Designing an antibody against a Cupriavidus protein

The target is a carboxypeptidase regulatory-like domain-containing protein from Cupriavidus. The site is a patch of strands and neighbouring loops that mixes small nonpolar side chains with charged ones.

Target sequence: MQSMLAIAARFNVRLTMVDARRGKPLGGATVVVASQEGRPMLHMTASGPLFYMRLKPGTYRLAVGYQGRDQMRDVVVAREPLELTFRLPVNTLEDDWLLCATPCPRR

Starting antibody Fv: VH: QVQLQESGPGLVEPSGTLSLTCAVSGGSIGSDAWWTWVRQTPGTGLEWIGEIDSSENTEYNPSLKSRVTISVDKSKNQFSLKLSSVIAADTAAYYCARTENKSETIAYWGQGTLVTVSS VL: DIQMTQSPSSLSASVGDRVSITCRASQNIYFLVNWYQQKPGKAPKLLINAADKRQSGVPSRVSGSGSGTDFTLTISSLQSEDFATYYCQQYLELPWTFGQGTKVEIK

In silico complex, binder last:
Amino acid sequence: MQSMLAIAARFNVRLTMVDARRGKPLGGATVVVASQEGRPMLHMTASGPLFYMRLKPGTYRLAVGYQGRDQMRDVVVAREPLELTFRLPVNTLEDDWLLCATPCPRR
Amino acid sequence: QVQLQESGPGLVEPSGTLSLTCAVSGGSIGSDAWWTWVRQTPGTGLEWIGEIDSSENTEYNPSLKSRVTISVDKSKNQFSLKLSSVIAADTAAYYCARTENKSETIAYWGQGTLVTVSS
Amino acid sequence: DIQMTQSPSSLSASVGDRVSITCRASQNIYFLVNWYQQKPGKAPKLLINAADKRQSGVPSRVSGSGSGTDFTLTISSLQSEDFATYYCQQYLELPWTFGQGTKVEIK
């Protein structure tokens, strides 16, 4: 918990991925970030339910994919940290652990 | 307004080399774009051949890469396509184009030129 | 390579009709799709980038939607200048690939 809070403070865009039905934390979601003009800047898989990144101020499009479905949001990054929760439809066969997308403090 | 115009022979013998040049006007062949070749056969769709930037970084369609070379000449504001060992299936309309790096869109197209591979 | 499959391959419609053209990708491409219009004897013209971003000079009756694997180009009230062939194109990964086209013809 404490190391997650220290990591969160270093990033200005913080994503949380959860089960749409019960809000259960999900790992294994993919994250795509594109510029305002539509050029992809990042395409990664989050190992856990948290994905933290640092973006320069500006407008971006985010997409979060899980089990062949995705959700898309246009966001503005400014001075204040941006926290977003993605509620993802889930197959009943998939559960996961709470993990960082970036290395936890011991890494 | 960026404009592109293809030029080159419209008829090529089998096993020969297809060679086209694209003249760029109304803009510079500078480093912020990809200079692109696309072809289209009658009855089939569009096929991306490859692209080059002003620093001569290239990307080619894997299906063609053993036979294709794209080159840029900044002093003439032109880029070119060579496709070697042509066969009848290479008969197509060939377009040069400018792909915008910042959006990855093929935004400016030449008028196209038909190249026929025939004995 | 990512395959892009359009349907229908052709359609007949009248001025004033609403038409929709679908494009399916062989894998998740999020929102990374462009749409082009091509009239006979002419080069393709870019209409839409990043699934739904209308290019300058494209009328508001032309719109794009979708994410993931299924994308739609819609013309809400067909005009005479809209009779053309339409292509989708993915830009998630090289080689860039196009759909086989949808021809919109006058009835």

All structures and outcomes here are computed, and however believable, none has been measured. Numbering runs sequentially along each chain. Antibody residues are marked VH or VL, and unmarked residues belong to the target. Each variant is made from the incumbent, the best design so far, and compared with it.

1. What does glutamine in place of VL Tyr91 do? This CDR-L3 tyrosine hydrogen-bonds to the Gly38 backbone and rests against Pro40. Prediction: Affinity is expected to decrease sharply, and the starting design stays. No reliable binding arrangement emerges, perhaps because glutamine cannot reproduce the tyrosine's hold on the loop.

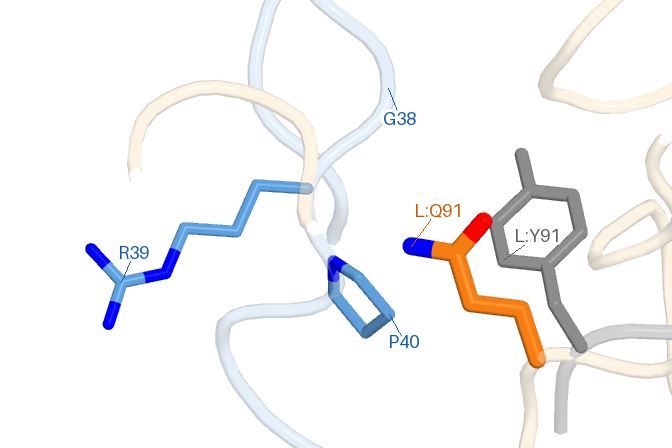
Glutamine (orange) in place of VL Tyr91 (gray), with target Gly38, Arg39 and Pro40 in blue. Throughout, dashed lines are the polar contacts of just the one model drawn; only those that persist from model to model count as bonds in the text.

2. How does glutamine in place of VL Lys53 fare? The CDR-L2 lysine sits near Arg61, another positive charge. Prediction: The variant comes out behind. Glutamine only grazes Arg61, and since removing a like charge would ordinarily help, the contacts leave this unexplained.

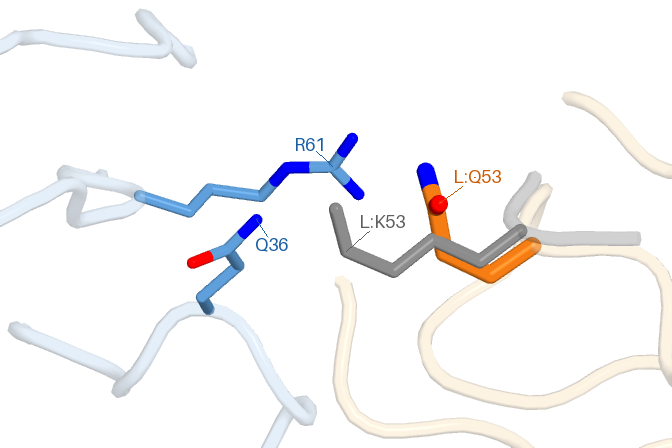
Glutamine in place of VL Lys53, with target Gln36 and Arg61.

3. What about leucine in place of VH Ser103, which lies against Glu37 from CDR-H3? Prediction: The edit is predicted to impair binding severely. The complex cannot be modelled with confidence, which may mean there is little room for a larger side chain.

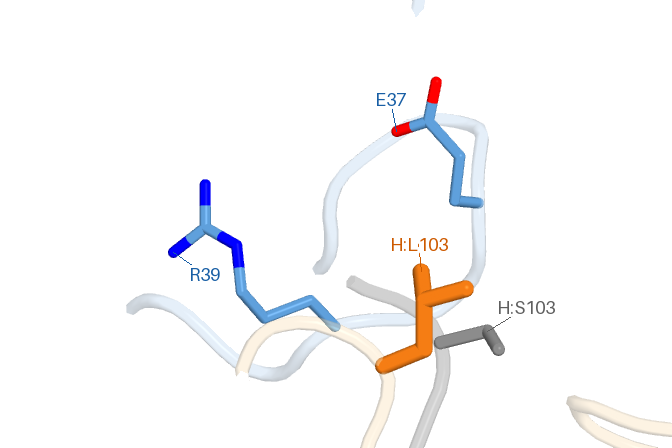
Leucine in place of VH Ser103, beside target Glu37 and Arg39.

4. What follows from phenylalanine in place of VL Tyr91? This keeps the ring that meets Pro40 but removes the hydroxyl that bonds to Gly38. Prediction: The effect is strongly negative. The antibody's placement becomes uncertain, suggesting that the ring alone is insufficient and the hydrogen bond matters.

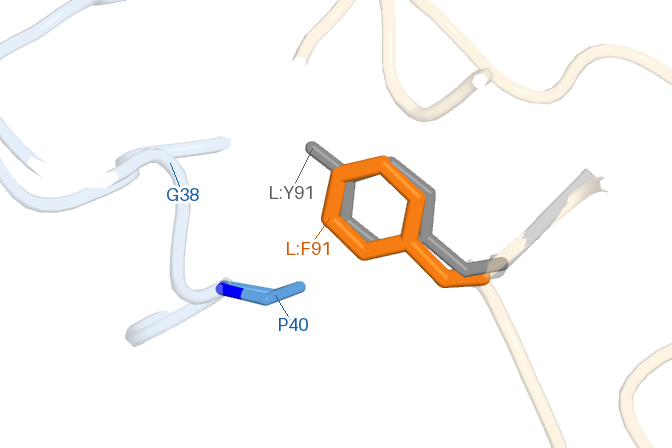
Phenylalanine in place of VL Tyr91, near target Gly38 and Pro40.

5. What happens with leucine in place of VL Ala50, a CDR-L2 residue whose backbone hydrogen-bonds to Arg61? Prediction: Computed affinity increases, and this variant becomes the incumbent. Leucine keeps that bond and reaches Gly38, probably filling space beside a residue with no side chain. Elsewhere, VH Lys102 gains a backbone-to-backbone hydrogen bond with Arg39, while VL Tyr30 loses its bond to Thr30.

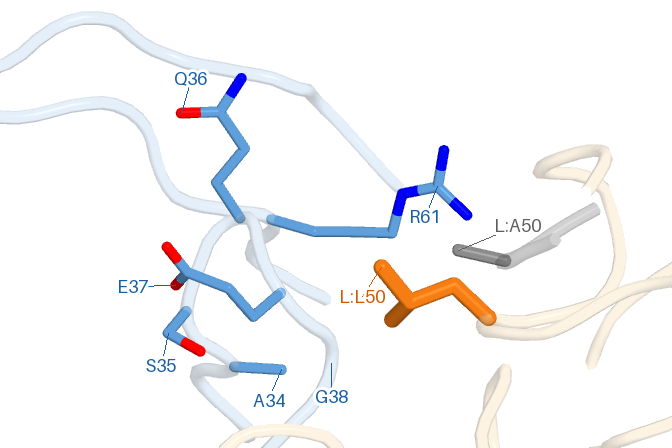
Leucine in place of VL Ala50, with target Ala34 through Gly38 and Arg61.

6. Does leucine in place of VL Lys53, the positive charge near Arg61, change anything? Prediction: Modelled affinity decreases, so lysine stays. Leucine merely brushes Gln36, while VL Tyr30 loses contact with His43 and VL Phe31 with Val32. With both neutral replacements behind, the lysine may contribute something its contacts do not reveal.

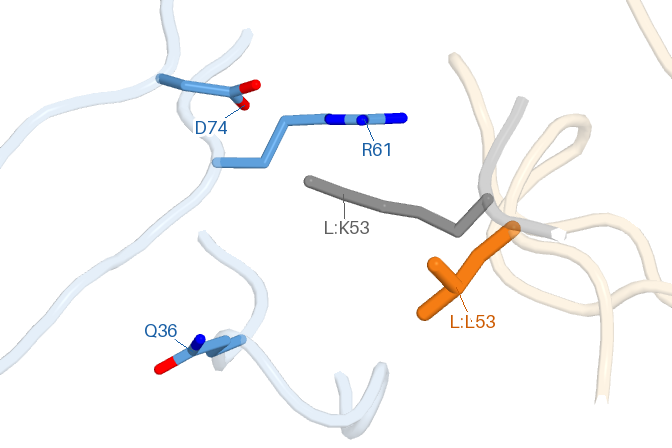
Leucine in place of VL Lys53, with target Gln36, Arg61 and Asp74.

7. How does phenylalanine in place of VL Leu32 compare? This CDR-L1 leucine leans on Pro40. Prediction: Expected affinity is essentially unchanged, and leucine is retained. The ring touches Val32 and Ala34 as well as Pro40, and VL Leu50 and VL Tyr91 gain packing, but VL Tyr30 leaves Ala63. The gains and the loss may cancel.

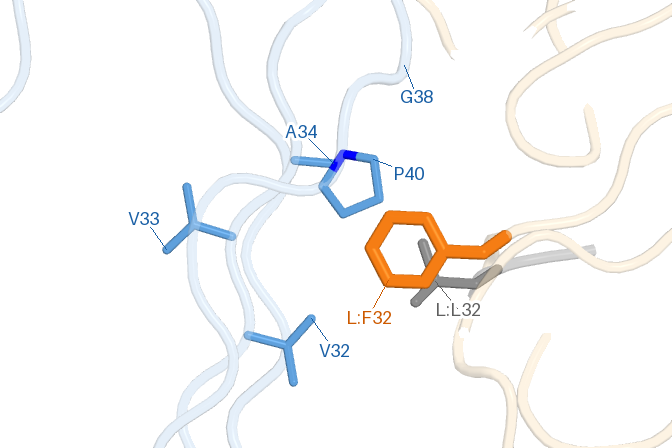
Phenylalanine in place of VL Leu32, near target Val32, Ala34 and Pro40.

8. What is the effect of tyrosine in place of VL Phe31? This CDR-L1 ring lies across Val32, Ala34, Arg61, Ala63 and Met72. Prediction: The variant falls far behind, with no dependable model of the complex. Burying a hydroxyl on this largely nonpolar strand surface is plausibly costly.

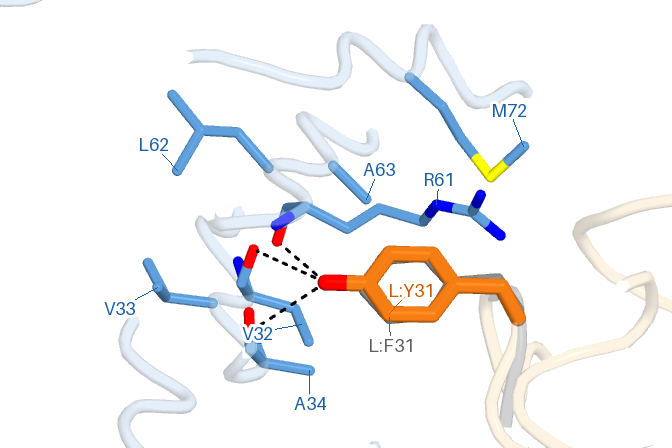
Tyrosine in place of VL Phe31, with target Val32, Ala34, Arg61, Ala63 and Met72.

9. What comes of tryptophan in place of VH Glu104, which rests against Arg39 from CDR-H3? Prediction: The edit is predicted to improve binding and is carried forward. Tryptophan contacts both Arg39 and Pro40. Its broad ring system probably suits arginine's flat charged group and proline's ring, whereas glutamate shows no salt bridge despite its opposite charge.

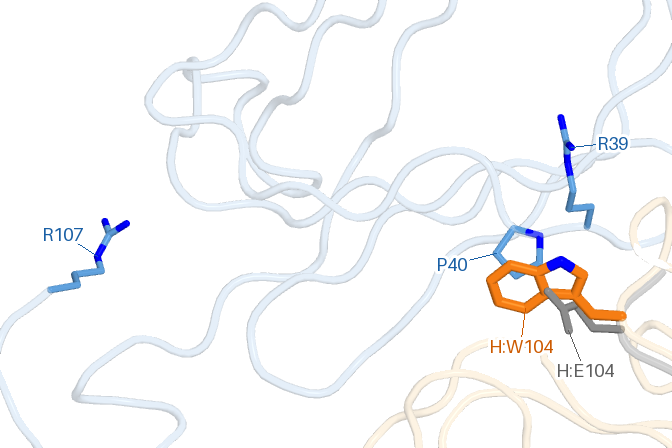
Tryptophan in place of VH Glu104, with target Arg39, Pro40 and Arg107.

10. What does proline in place of VL Leu32, a packing partner of Pro40, do? Prediction: The effect is negative. The new residue makes no lasting target contact, and Asp70 loses the hydrogen bonds it has in the incumbent with VL Asn28 and the VL Gly68 backbone. Proline's constrained backbone may reshape CDR-L1.

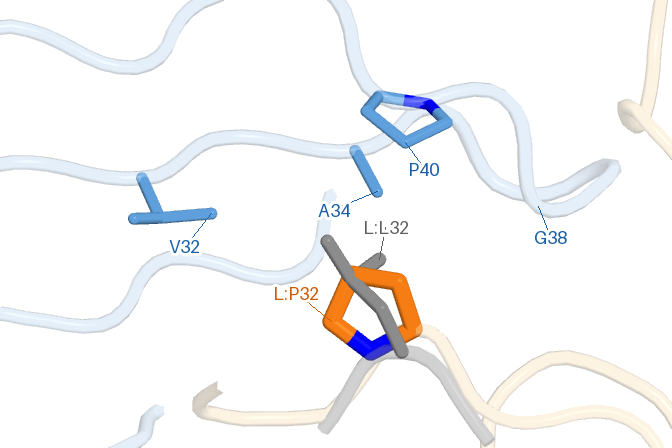
Proline in place of VL Leu32, near target Val32, Ala34 and Pro40.

11. And glutamate in place of VL Leu32, at that same contact with Pro40? Prediction: Computed affinity decreases steeply. Glutamate only skims Val32 and Pro40. VH Ser103 parts from Glu37, VH Trp104 leaves Arg39, and VL Tyr91 loses its bond to Gly38. A charge in this nonpolar spot seems to unsettle the grip on the whole loop.

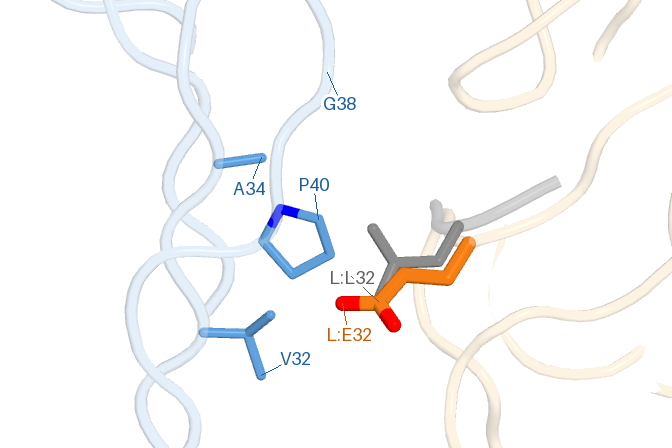
Glutamate in place of VL Leu32, near target Val32, Gly38 and Pro40.

12. How does arginine in place of VL Asn28 fare? The CDR-L1 asparagine hydrogen-bonds to Asp70. Prediction: The variant comes out about level and is not adopted. Arginine forms a salt bridge with Asp70, hydrogen-bonds to the Gly68 backbone and lies along Gly68 and Arg69. The cost of immobilizing and dehydrating a long charged side chain may offset these gains.

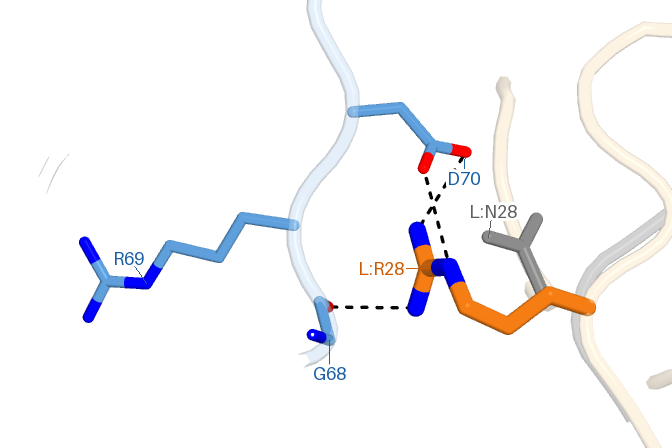
Arginine in place of VL Asn28, beside target Gly68, Arg69 and Asp70.

13. What happens with tryptophan in place of VH Ser103, the small residue against Glu37? Prediction: The effect is heavily negative. No trustworthy docking results, and as with leucine here, excess bulk is a likely cause.

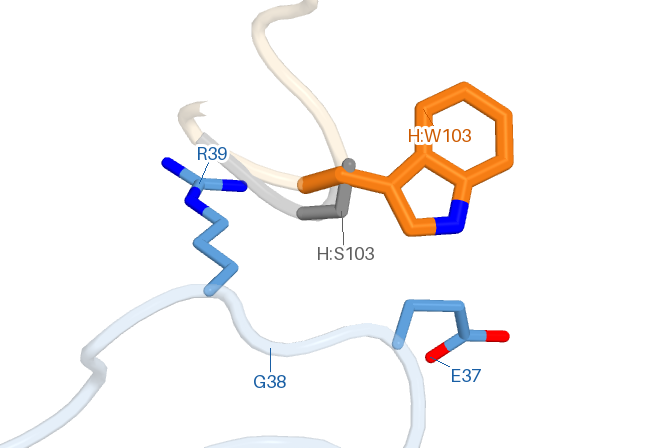
Tryptophan in place of VH Ser103, beside target Glu37, Gly38 and Arg39.

14. What about serine in place of VL Tyr91, the partner of Gly38 and Pro40? Prediction: The edit is predicted to impair binding greatly. Serine hardly reaches Pro40 and makes no bond to Gly38. Taken with glutamine and phenylalanine, this suggests a need for both the hydroxyl and the ring that positions it.

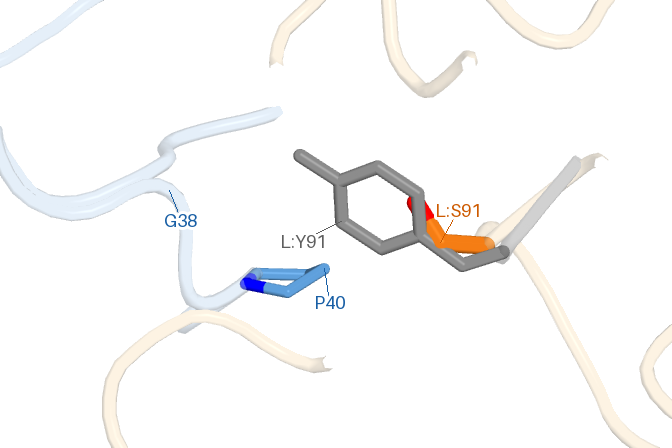
Serine in place of VL Tyr91, near target Gly38 and Pro40.

15. How does tyrosine in place of VH Ser103 compare at the Glu37 contact? Prediction: It comes out far behind, and the binding geometry is unresolved. All three larger replacements behave alike, so space is probably tight, though serine might also support the shape of CDR-H3.

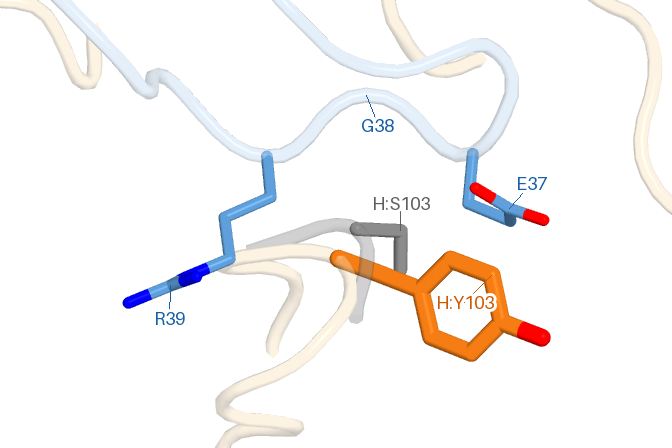
Tyrosine in place of VH Ser103, beside target Glu37, Gly38 and Arg39.

16. With VH Trp104 present, what does tyrosine in place of VL Phe31 do? The phenylalanine still covers Val32, Ala34, Arg61, Ala63 and Met72. Prediction: Modelled affinity decreases sharply. Tyrosine hydrogen-bonds to the backbones of Val32, Ala34 and Arg61, but its packing against Val32 disappears, as does the bond from VL Gly68 to Asp70. The new bonds apparently do not repay burying the hydroxyl.

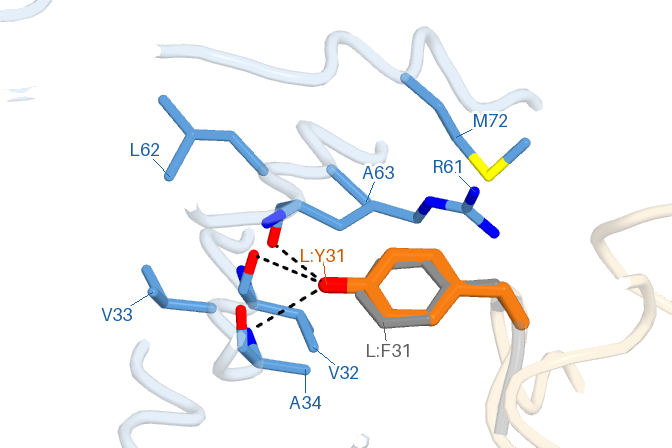
Tyrosine in place of VL Phe31, among target Val32, Ala34, Arg61, Ala63 and Met72.

17. What follows from leucine in place of VL Asn28, which hydrogen-bonds to Asp70? Prediction: The effect is positive, making this variant the incumbent. Leucine settles against Gly68, Arg69 and Asp70, and framework residue VL Ser67 gains a hydrogen bond to Asp70. Leucine may cover this turn at less cost than arginine, while Asp70 still finds polar partners.

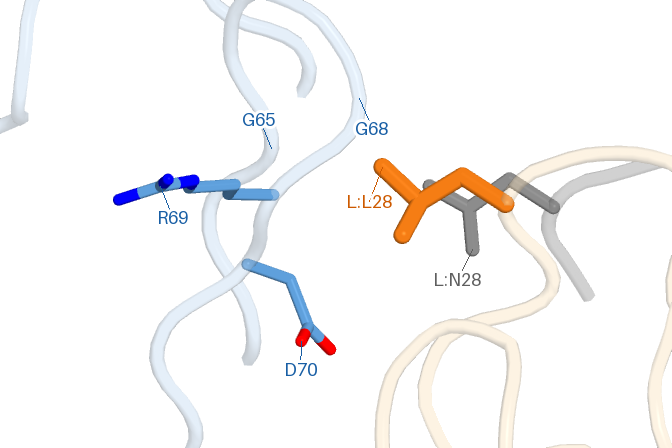
Leucine in place of VL Asn28, beside target Gly68, Arg69 and Asp70.

18. Alongside VL Leu28, how does tyrosine in place of VL Phe31 fare? The original ring covers the same strand patch as before. Prediction: The variant comes out behind, and phenylalanine stays. Tyrosine again bonds to the Val32, Ala34 and Arg61 backbones while giving up packing against Val32, consistent with a patch that prefers a nonpolar ring.

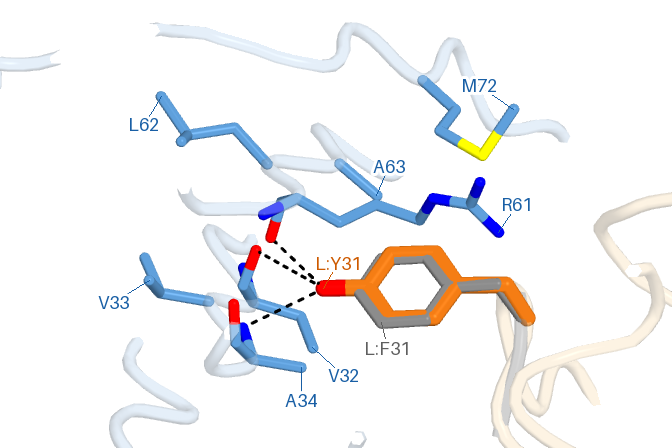
Tyrosine in place of VL Phe31, near target Val32, Ala34, Arg61, Ala63 and Met72.

The best design overall is variant 17, which comes out far ahead of the start in the prediction and has a confidently modelled interface. It carries leucine in place of VL Ala50, tryptophan in place of VH Glu104 and leucine in place of VL Asn28.

Final sequence: VH: QVQLQESGPGLVEPSGTLSLTCAVSGGSIGSDAWWTWVRQTPGTGLEWIGEIDSSENTEYNPSLKSRVTISVDKSKNQFSLKLSSVIAADTAAYYCARTENKSWTIAYWGQGTLVTVSS VL: DIQMTQSPSSLSASVGDRVSITCRASQLIYFLVNWYQQKPGKAPKLLINLADKRQSGVPSRVSGSGSGTDFTLTISSLQSEDFATYYCQQYLELPWTFGQGTKVEIK

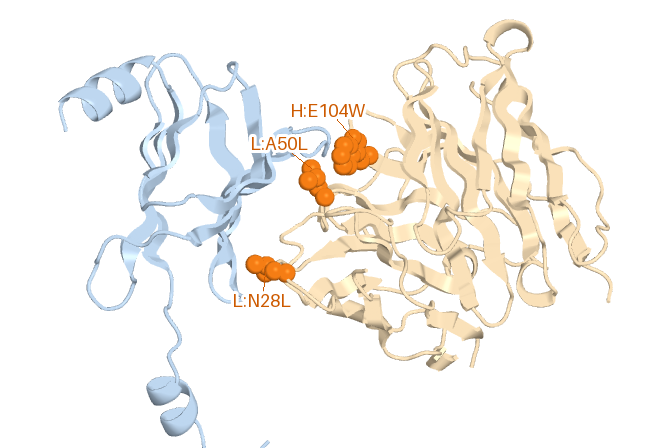
The final complex, with the target pale blue, the antibody pale orange and the changed side chains as orange spheres.

What does this target want from a binder? On the strands, the predictions favor a nonpolar aromatic ring at VL Phe31, flanked by VL Tyr30 and a salt bridge from VL Asp52 to Arg61, although no variant tests those two. Along the loop from Glu37 to Pro40, they favor the ring and hydroxyl of VL Tyr91, a small residue at VH Ser103, a broad aromatic at VH Trp104, and nonpolar packing from VL Leu50 and VL Leu32, where phenylalanine is also tolerated. At the turn from Gly68 to Asp70, they favor VL Leu28, with the framework supplying hydrogen bonds.

The predictions argue against enlarging VH Ser103, trimming VL Tyr91, adding a hydroxyl to VL Phe31, replacing VL Leu32 with proline or glutamate, and replacing VL Lys53 with glutamine or leucine. Overall, they favor added packing where there is room, while extra hydrogen bonds or a new salt bridge do not by themselves raise predicted affinity.